# A nanobody against a DUF5615 family PIN-like protein

The surface this nanobody covers on its target, a DUF5615 family PIN-like protein from Halorutilus salinus, is a patchwork of helix, strand and loop, with hydrophobic side chains lying close to charged ones. Every structure and binding outcome here is a computed prediction, with no assay behind it.

Target sequence: MGFVADEHVPSAVINALRSKGYNVLHAPEVYAQGDDDPELLQNCAKDGRVLLTNDRDFVRLADEKEHSGVIIYTDQKRPPREVLRAVIRIDDAYSGNLKNRTVWLGGWV

Starting nanobody: EVQLVESGGGLVQTGDSLRLSCAASGSTSGIIMMAWFRQAPGKQRELVARVLGEGSIYYADFAKVRFTISRDTAKQTVYLQMSSLRPEDTAVYYCAVIQQTPTYWGQGTQVTVSS

Here is the predicted structure of the unmutated complex.
Amino acid sequence: MGFVADEHVPSAVINALRSKGYNVLHAPEVYAQGDDDPELLQNCAKDGRVLLTNDRDFVRLADEKEHSGVIIYTDQKRPPREVLRAVIRIDDAYSGNLKNRTVWLGGWV
Amino acid sequence: EVQLVESGGGLVQTGDSLRLSCAASGSTSGIIMMAWFRQAPGKQRELVARVLGEGSIYYADFAKVRFTISRDTAKQTVYLQMSSLRPEDTAVYYCAVIQQTPTYWGQGTQVTVSS
């Protein structure tokens, strides 16, 4: 399961995922600055990657467009280990395939 | 460690084409992205195009029509074919590589497009 973390995802979360062996890209490294939220979701889908975001606006966008998965976590104070543990559980439960699914990370901690 | 060698820049006229090359050497296994960025004087560096390790390609809007990125995986080389060049394309063009962590950057190659 490959990820794109949006620009607001803390580096500690990205590093925790990478240290476990997940392929995580940070959106500012791989997409043009100034892309709006619908463009970000579309680009992640084209790259076959799950979008990791703390922005709830992606729930509505994910209902409107095909995508490779969206994981939403809104509590930025959550320890990176808890985020990692939840991601591992989500990955296992869906066998690495979140196509067209929106998952709230908080239900998996 | 990865070393990047950029080439192909220069002075051209409006409407001309150029092909930039970036050769990666050293510990090149595990490259997950190769990219071109550019920086014009007084502006922030901006993504032009990139290719992921699995082959997925992305272009910035200004590049979608006039530029083509390609990769020779045997040579670990990425190319940027630039066509219909305009004065606003004048910039230093940088190659970048991501290998999980860290990101590696080339020294840049100057492209100048005269009117």

Residues are numbered sequentially along each chain, without an antibody numbering scheme. Each candidate carries one mutation and is compared with the template, the best design so far.

## CDR2 and the surface around the target's Asp47

The first candidate, Glu54Leu, replaces a binder glutamate that forms a salt bridge with the target's Arg49. It is a poorer predicted binder than the template. No reliable pose emerges, so its contacts are unknown, but leucine cannot pair with arginine's charge, a likely reason for the drop.

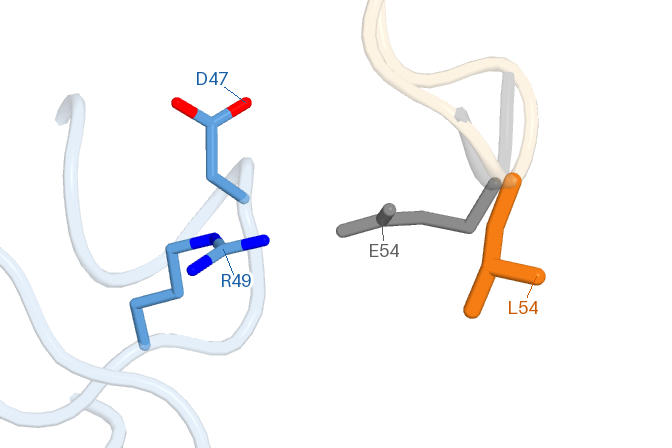
Glu54Leu laid onto the template's pose near the target's Asp47 and Arg49, with the old side chain gray, the new one orange and target residues blue. Only one of the repeated predictions is pictured each time, with dashes for its possible hydrogen bonds; only those that persist from model to model count as bonds in the text.

The binder's Leu52 rests against the target's Leu25 and Asp47, and Leu52Met swaps it for a longer, unbranched chain. The result is a poorer predicted binder, with uncertain placement on the target. Methionine is also hydrophobic, so shape may be what matters here.

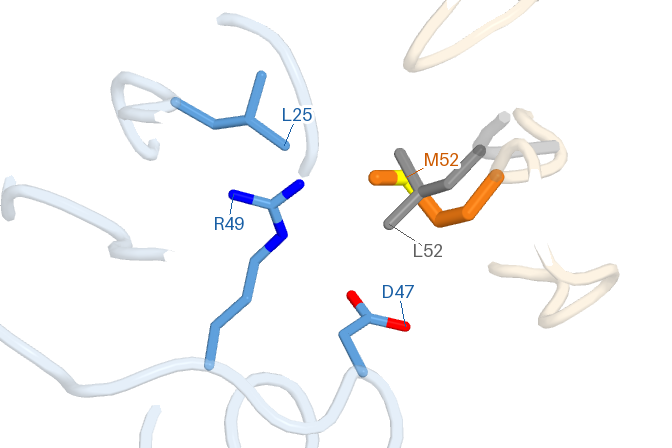
Leu52Met beside the target's Leu25, Asp47 and Arg49.

Leu52Phe offers an aromatic ring to the same Leu25 and Asp47. This too is a poorer predicted binder, and it has no dependable pose. A rigid, flat ring may not fit where leucine does.

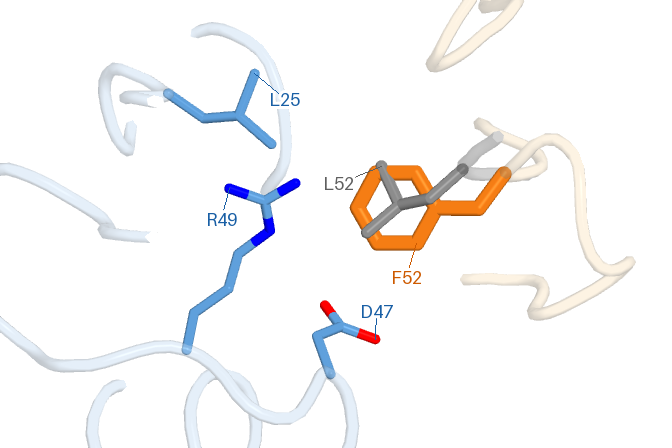
Leu52Phe with the target's Leu25, Asp47 and Arg49.

Glu54Arg reverses the charge of the binder's salt-bridge partner for Arg49. The candidate comes out a poorer predicted binder, its docking unresolved. Like charges would repel, though the leucine result suggests that losing the acid is costly in itself.

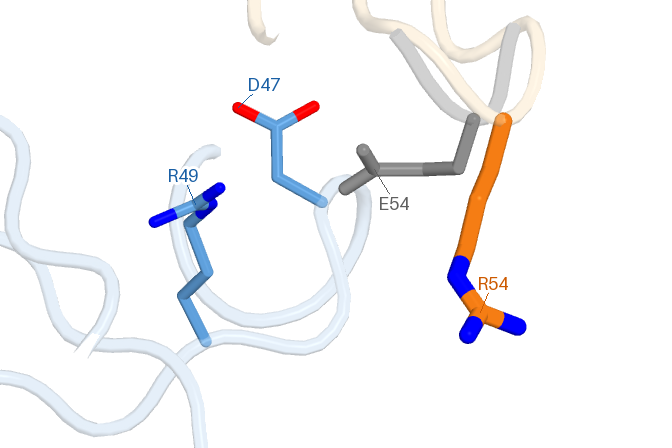
Glu54Arg near the target's Asp47 and Arg49.

With Leu52Ile, the side chain touching the target's Leu25 and Asp47 keeps its size but branches closer to the backbone. The mutation yields a poorer predicted binder without a trustworthy pose. Together, the substitutions here suggest that the site favors leucine's particular shape.

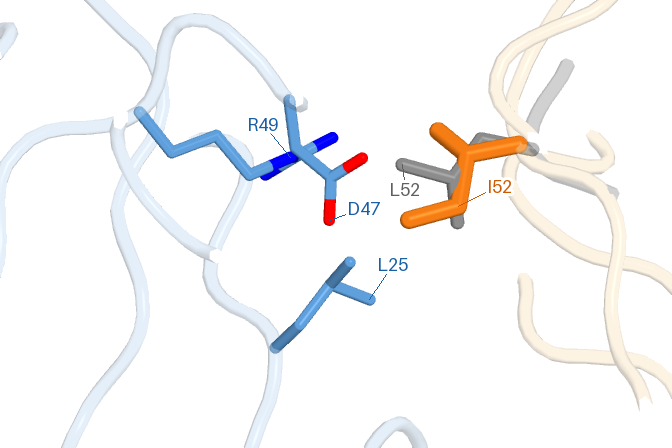
Leu52Ile alongside the target's Leu25, Asp47 and Arg49.

Tyr58His shrinks a well-connected binder residue. The tyrosine lies against the target's Tyr31, Ala32 and Asn43, and hydrogen-bonds to Asp35 and the backbone of Ala32. The histidine version is a poorer predicted binder and cannot be placed with confidence. Its smaller ring probably cannot reach all the same partners.

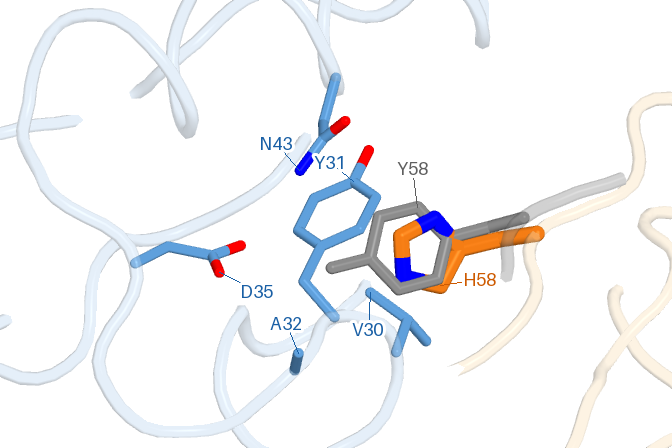
Tyr58His among the target's Val30, Tyr31, Ala32, Asp35 and Asn43.

The binder's Ser56 sits against the target's Asp47 and hydrogen-bonds to it. Ser56Asp puts an acid there, making a poorer predicted binder whose pose is unclear. Aspartate would normally be unable to donate that bond, and would bring negative charges together.

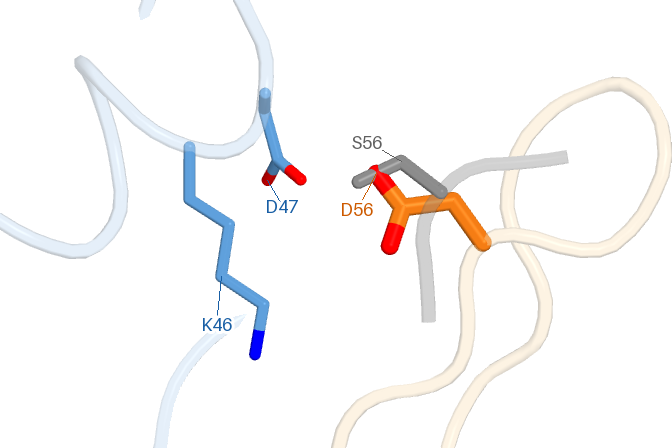
Ser56Asp next to the target's Lys46 and Asp47.

Tyr58Leu keeps a hydrophobic group where the tyrosine meets Tyr31, Ala32 and Asn43, but removes the hydroxyl available to Asp35 and the Ala32 backbone. A poorer predicted binder results, with no settled pose. Hydrophobicity alone seems insufficient for this partly polar patch.

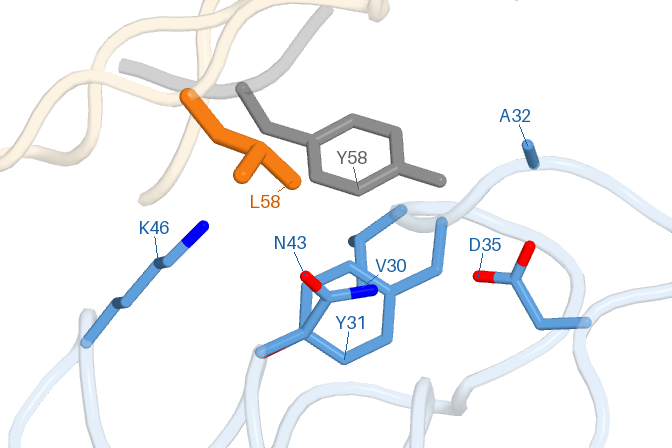
Tyr58Leu with the target's Val30, Tyr31, Ala32, Asp35, Asn43 and Lys46.

The binder's Arg50 forms a salt bridge with the target's Asp47 and a hydrogen bond to the backbone of Val30. Arg50Gln, which shortens and neutralizes it, is a poorer predicted binder. The complex is too uncertain to read, but glutamine presumably lacks the charge and reach to serve both partners.

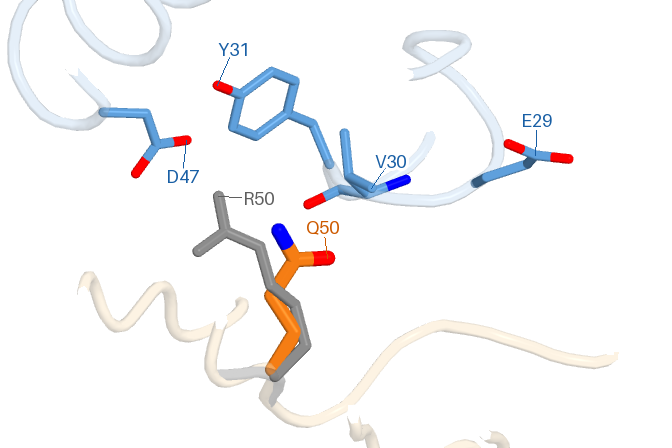
Arg50Gln laid onto the template's pose by the target's Glu29, Val30, Tyr31 and Asp47.

## CDR1, CDR2 and the target's Leu25 to Asp35

In CDR1, Ile32Met lengthens a side chain that leans on the target's Leu25. This candidate is a better predicted binder and becomes the template. Met32 keeps the Leu25 contact and also reaches the target's Asn23, so the flexible chain may help by covering more surface.

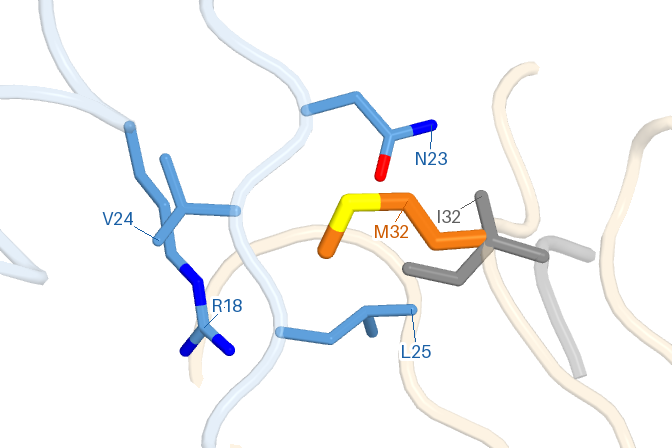
Ile32Met near the target's Arg18, Asn23, Val24 and Leu25.

Arg50Tyr puts an aromatic ring in place of the binder arginine that links the target's Asp47 and Val30 backbone. It is a far poorer predicted binder, and no credible pose is found. Like glutamine, tyrosine forfeits the salt bridge, and its ring may also crowd the site.

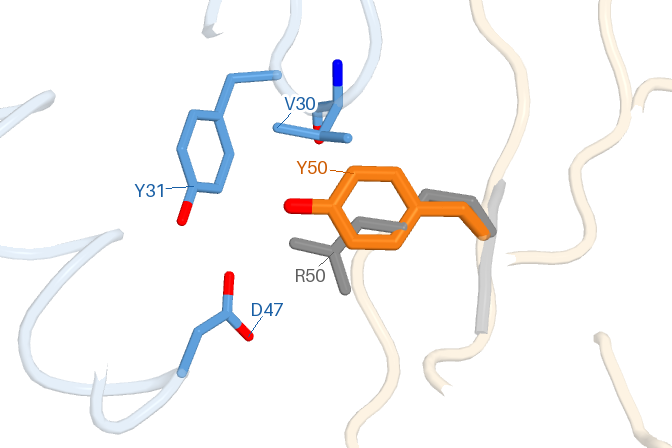
Arg50Tyr laid onto the template's pose by the target's Val30, Tyr31 and Asp47.

Tyr58Trp enlarges the binder's ring, which in the current template touches Tyr31, Ala32 and Asn43 and hydrogen-bonds to the Ala32 backbone. Tryptophan makes for a poorer predicted binder. It still lies against Tyr31 and Ala32, but the hydrogen bond and the Asn43 contact are gone, suggesting that a large ring cannot stand in for a well-placed hydroxyl.

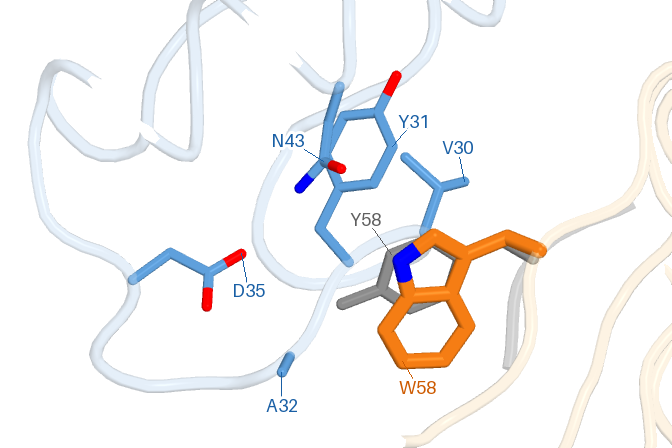
Tyr58Trp among the target's Val30, Tyr31, Ala32, Asp35 and Asn43.

The binder's Met33 rests on the target's Val30, and Met33Ile makes it shorter and branched. The candidate is a much poorer predicted binder, with no firm placement. Isoleucine may fall short of Val30 or disturb the nanobody's own packing.

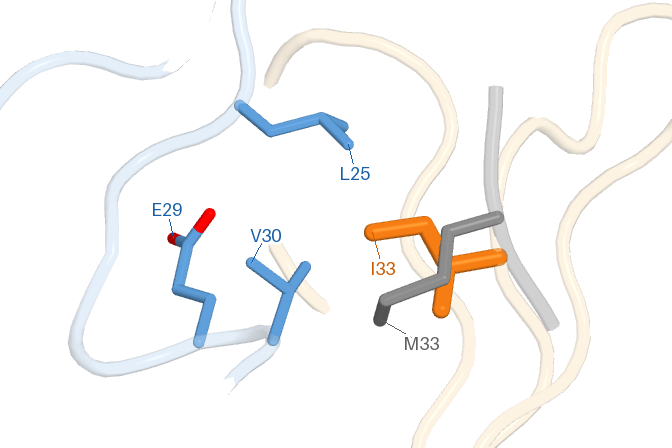
Met33Ile with the target's Leu25, Glu29 and Val30.

## CDR3 and the edge near the target's Arg18

Ile98Leu moves the branch point of a binder side chain that now touches the target's Leu25 and Glu29. Here the result is a better predicted binder, and Leu98 joins Met32 in the template. The leucine only grazes Arg18, Leu25 and Glu29, so its contacts do not explain the gain.

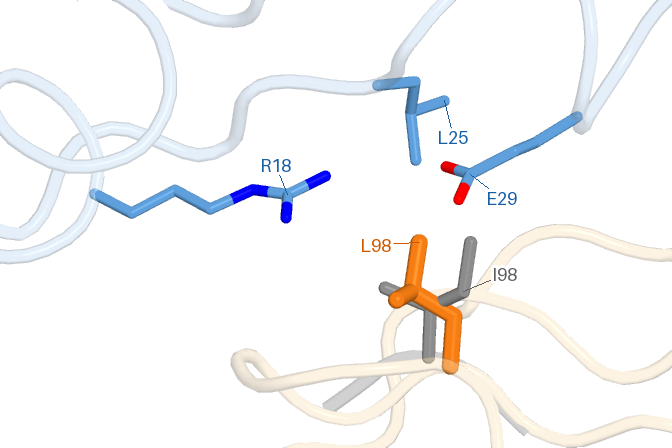
Ile98Leu near the target's Arg18, Leu25 and Glu29.

Pro102Gly changes a CDR3 residue that has no persistent contact with the target. It gives a far better predicted binder and is carried forward. Gly102 makes no lasting contact either, so the effect is probably indirect: trading proline's constrained backbone for glycine's freedom may let the loop settle more favorably.

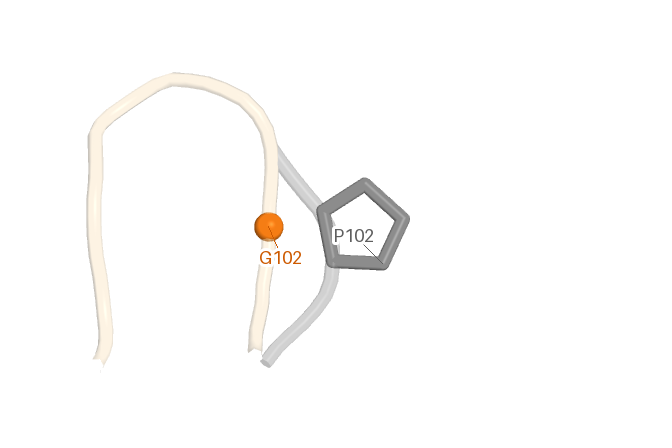
Pro102Gly, with no target residue close enough to be drawn.

The binder's Gln100, which began by hydrogen-bonding to the backbone of the target's Tyr22, lies against Arg18 in this template. Gln100Leu makes it nonpolar. The candidate is about as good a predicted binder as the template, which keeps its glutamine. Leu100 touches Arg18 and adds Gly21, so this spot appears to tolerate either chemistry.

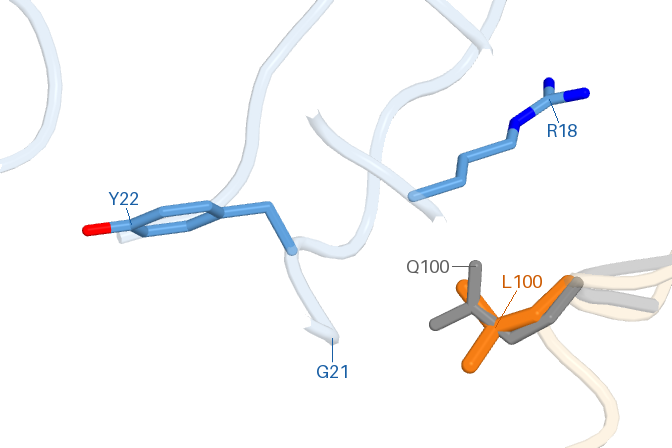
Gln100Leu beside the target's Arg18, Gly21 and Tyr22.

## CDR2 and the target's Tyr31 loop

Tyr58Val puts a small, branched side chain where the template's tyrosine touches Tyr31, Ala32 and Asn43 and hydrogen-bonds to Asp35 and the Ala32 backbone. Valine leaves a much poorer predicted binder that cannot be docked reliably. It likely gives up both packing and hydrogen bonding, a combination that the other replacements here also seem unable to reproduce.

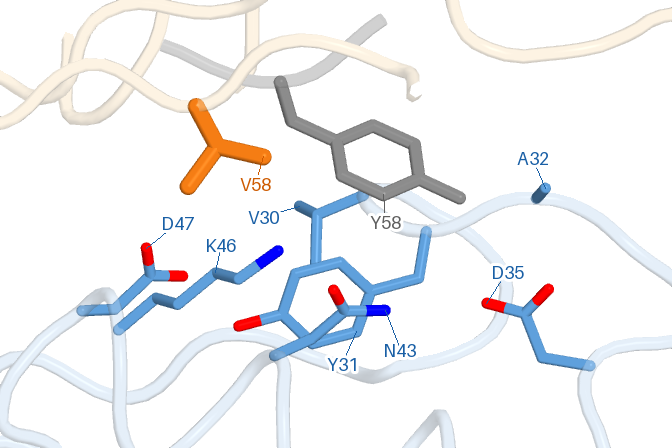
Tyr58Val with the target's Val30, Tyr31, Ala32, Asp35, Asn43, Lys46 and Asp47.

## What the target wants from a binder

The best design carries Ile32Met, Ile98Leu and Pro102Gly. It is a far better predicted binder than the starting nanobody, and its interface is modelled with confidence.

Final nanobody: EVQLVESGGGLVQTGDSLRLSCAASGSTSGIMMMAWFRQAPGKQRELVARVLGEGSIYYADFAKVRFTISRDTAKQTVYLQMSSLRPEDTAVYYCAVLQQTGTYWGQGTQVTVSS

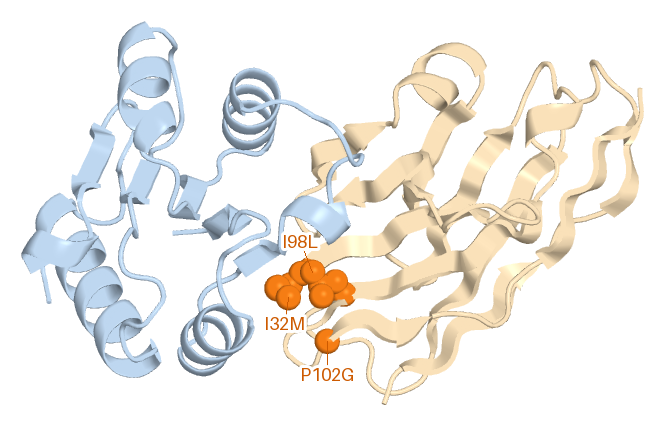
The whole final complex, with the target pale blue, the binder pale orange and the side chains that differ from the start as orange spheres.

The predictions favor keeping the binder's CDR2 contacts intact. That means a long, positive Arg50 for the target's Asp47 and Val30 backbone, a small hydrogen-bond donor at 56 for Asp47, and an acid at 54 for Arg49. Leucine suits position 52, against Leu25 and Asp47, while Tyr58 supplies both ring and hydroxyl to the patch formed by Tyr31, Ala32, Asp35 and Asn43.

In CDR1, they favor methionine over isoleucine at both 32 and 33, covering the target's Asn23, Leu25 and Val30. The binder's framework Leu47 also touches Val30 and Tyr31, but is untested. In CDR3, leucine at 98 and glycine at 102 are preferred, although neither holds a steady contact in the final model, and position 100 accepts glutamine or leucine.

The predictions argue against removing salt bridges, facing Asp47 or Arg49 with a like charge, and assuming that similar hydrophobic side chains are interchangeable.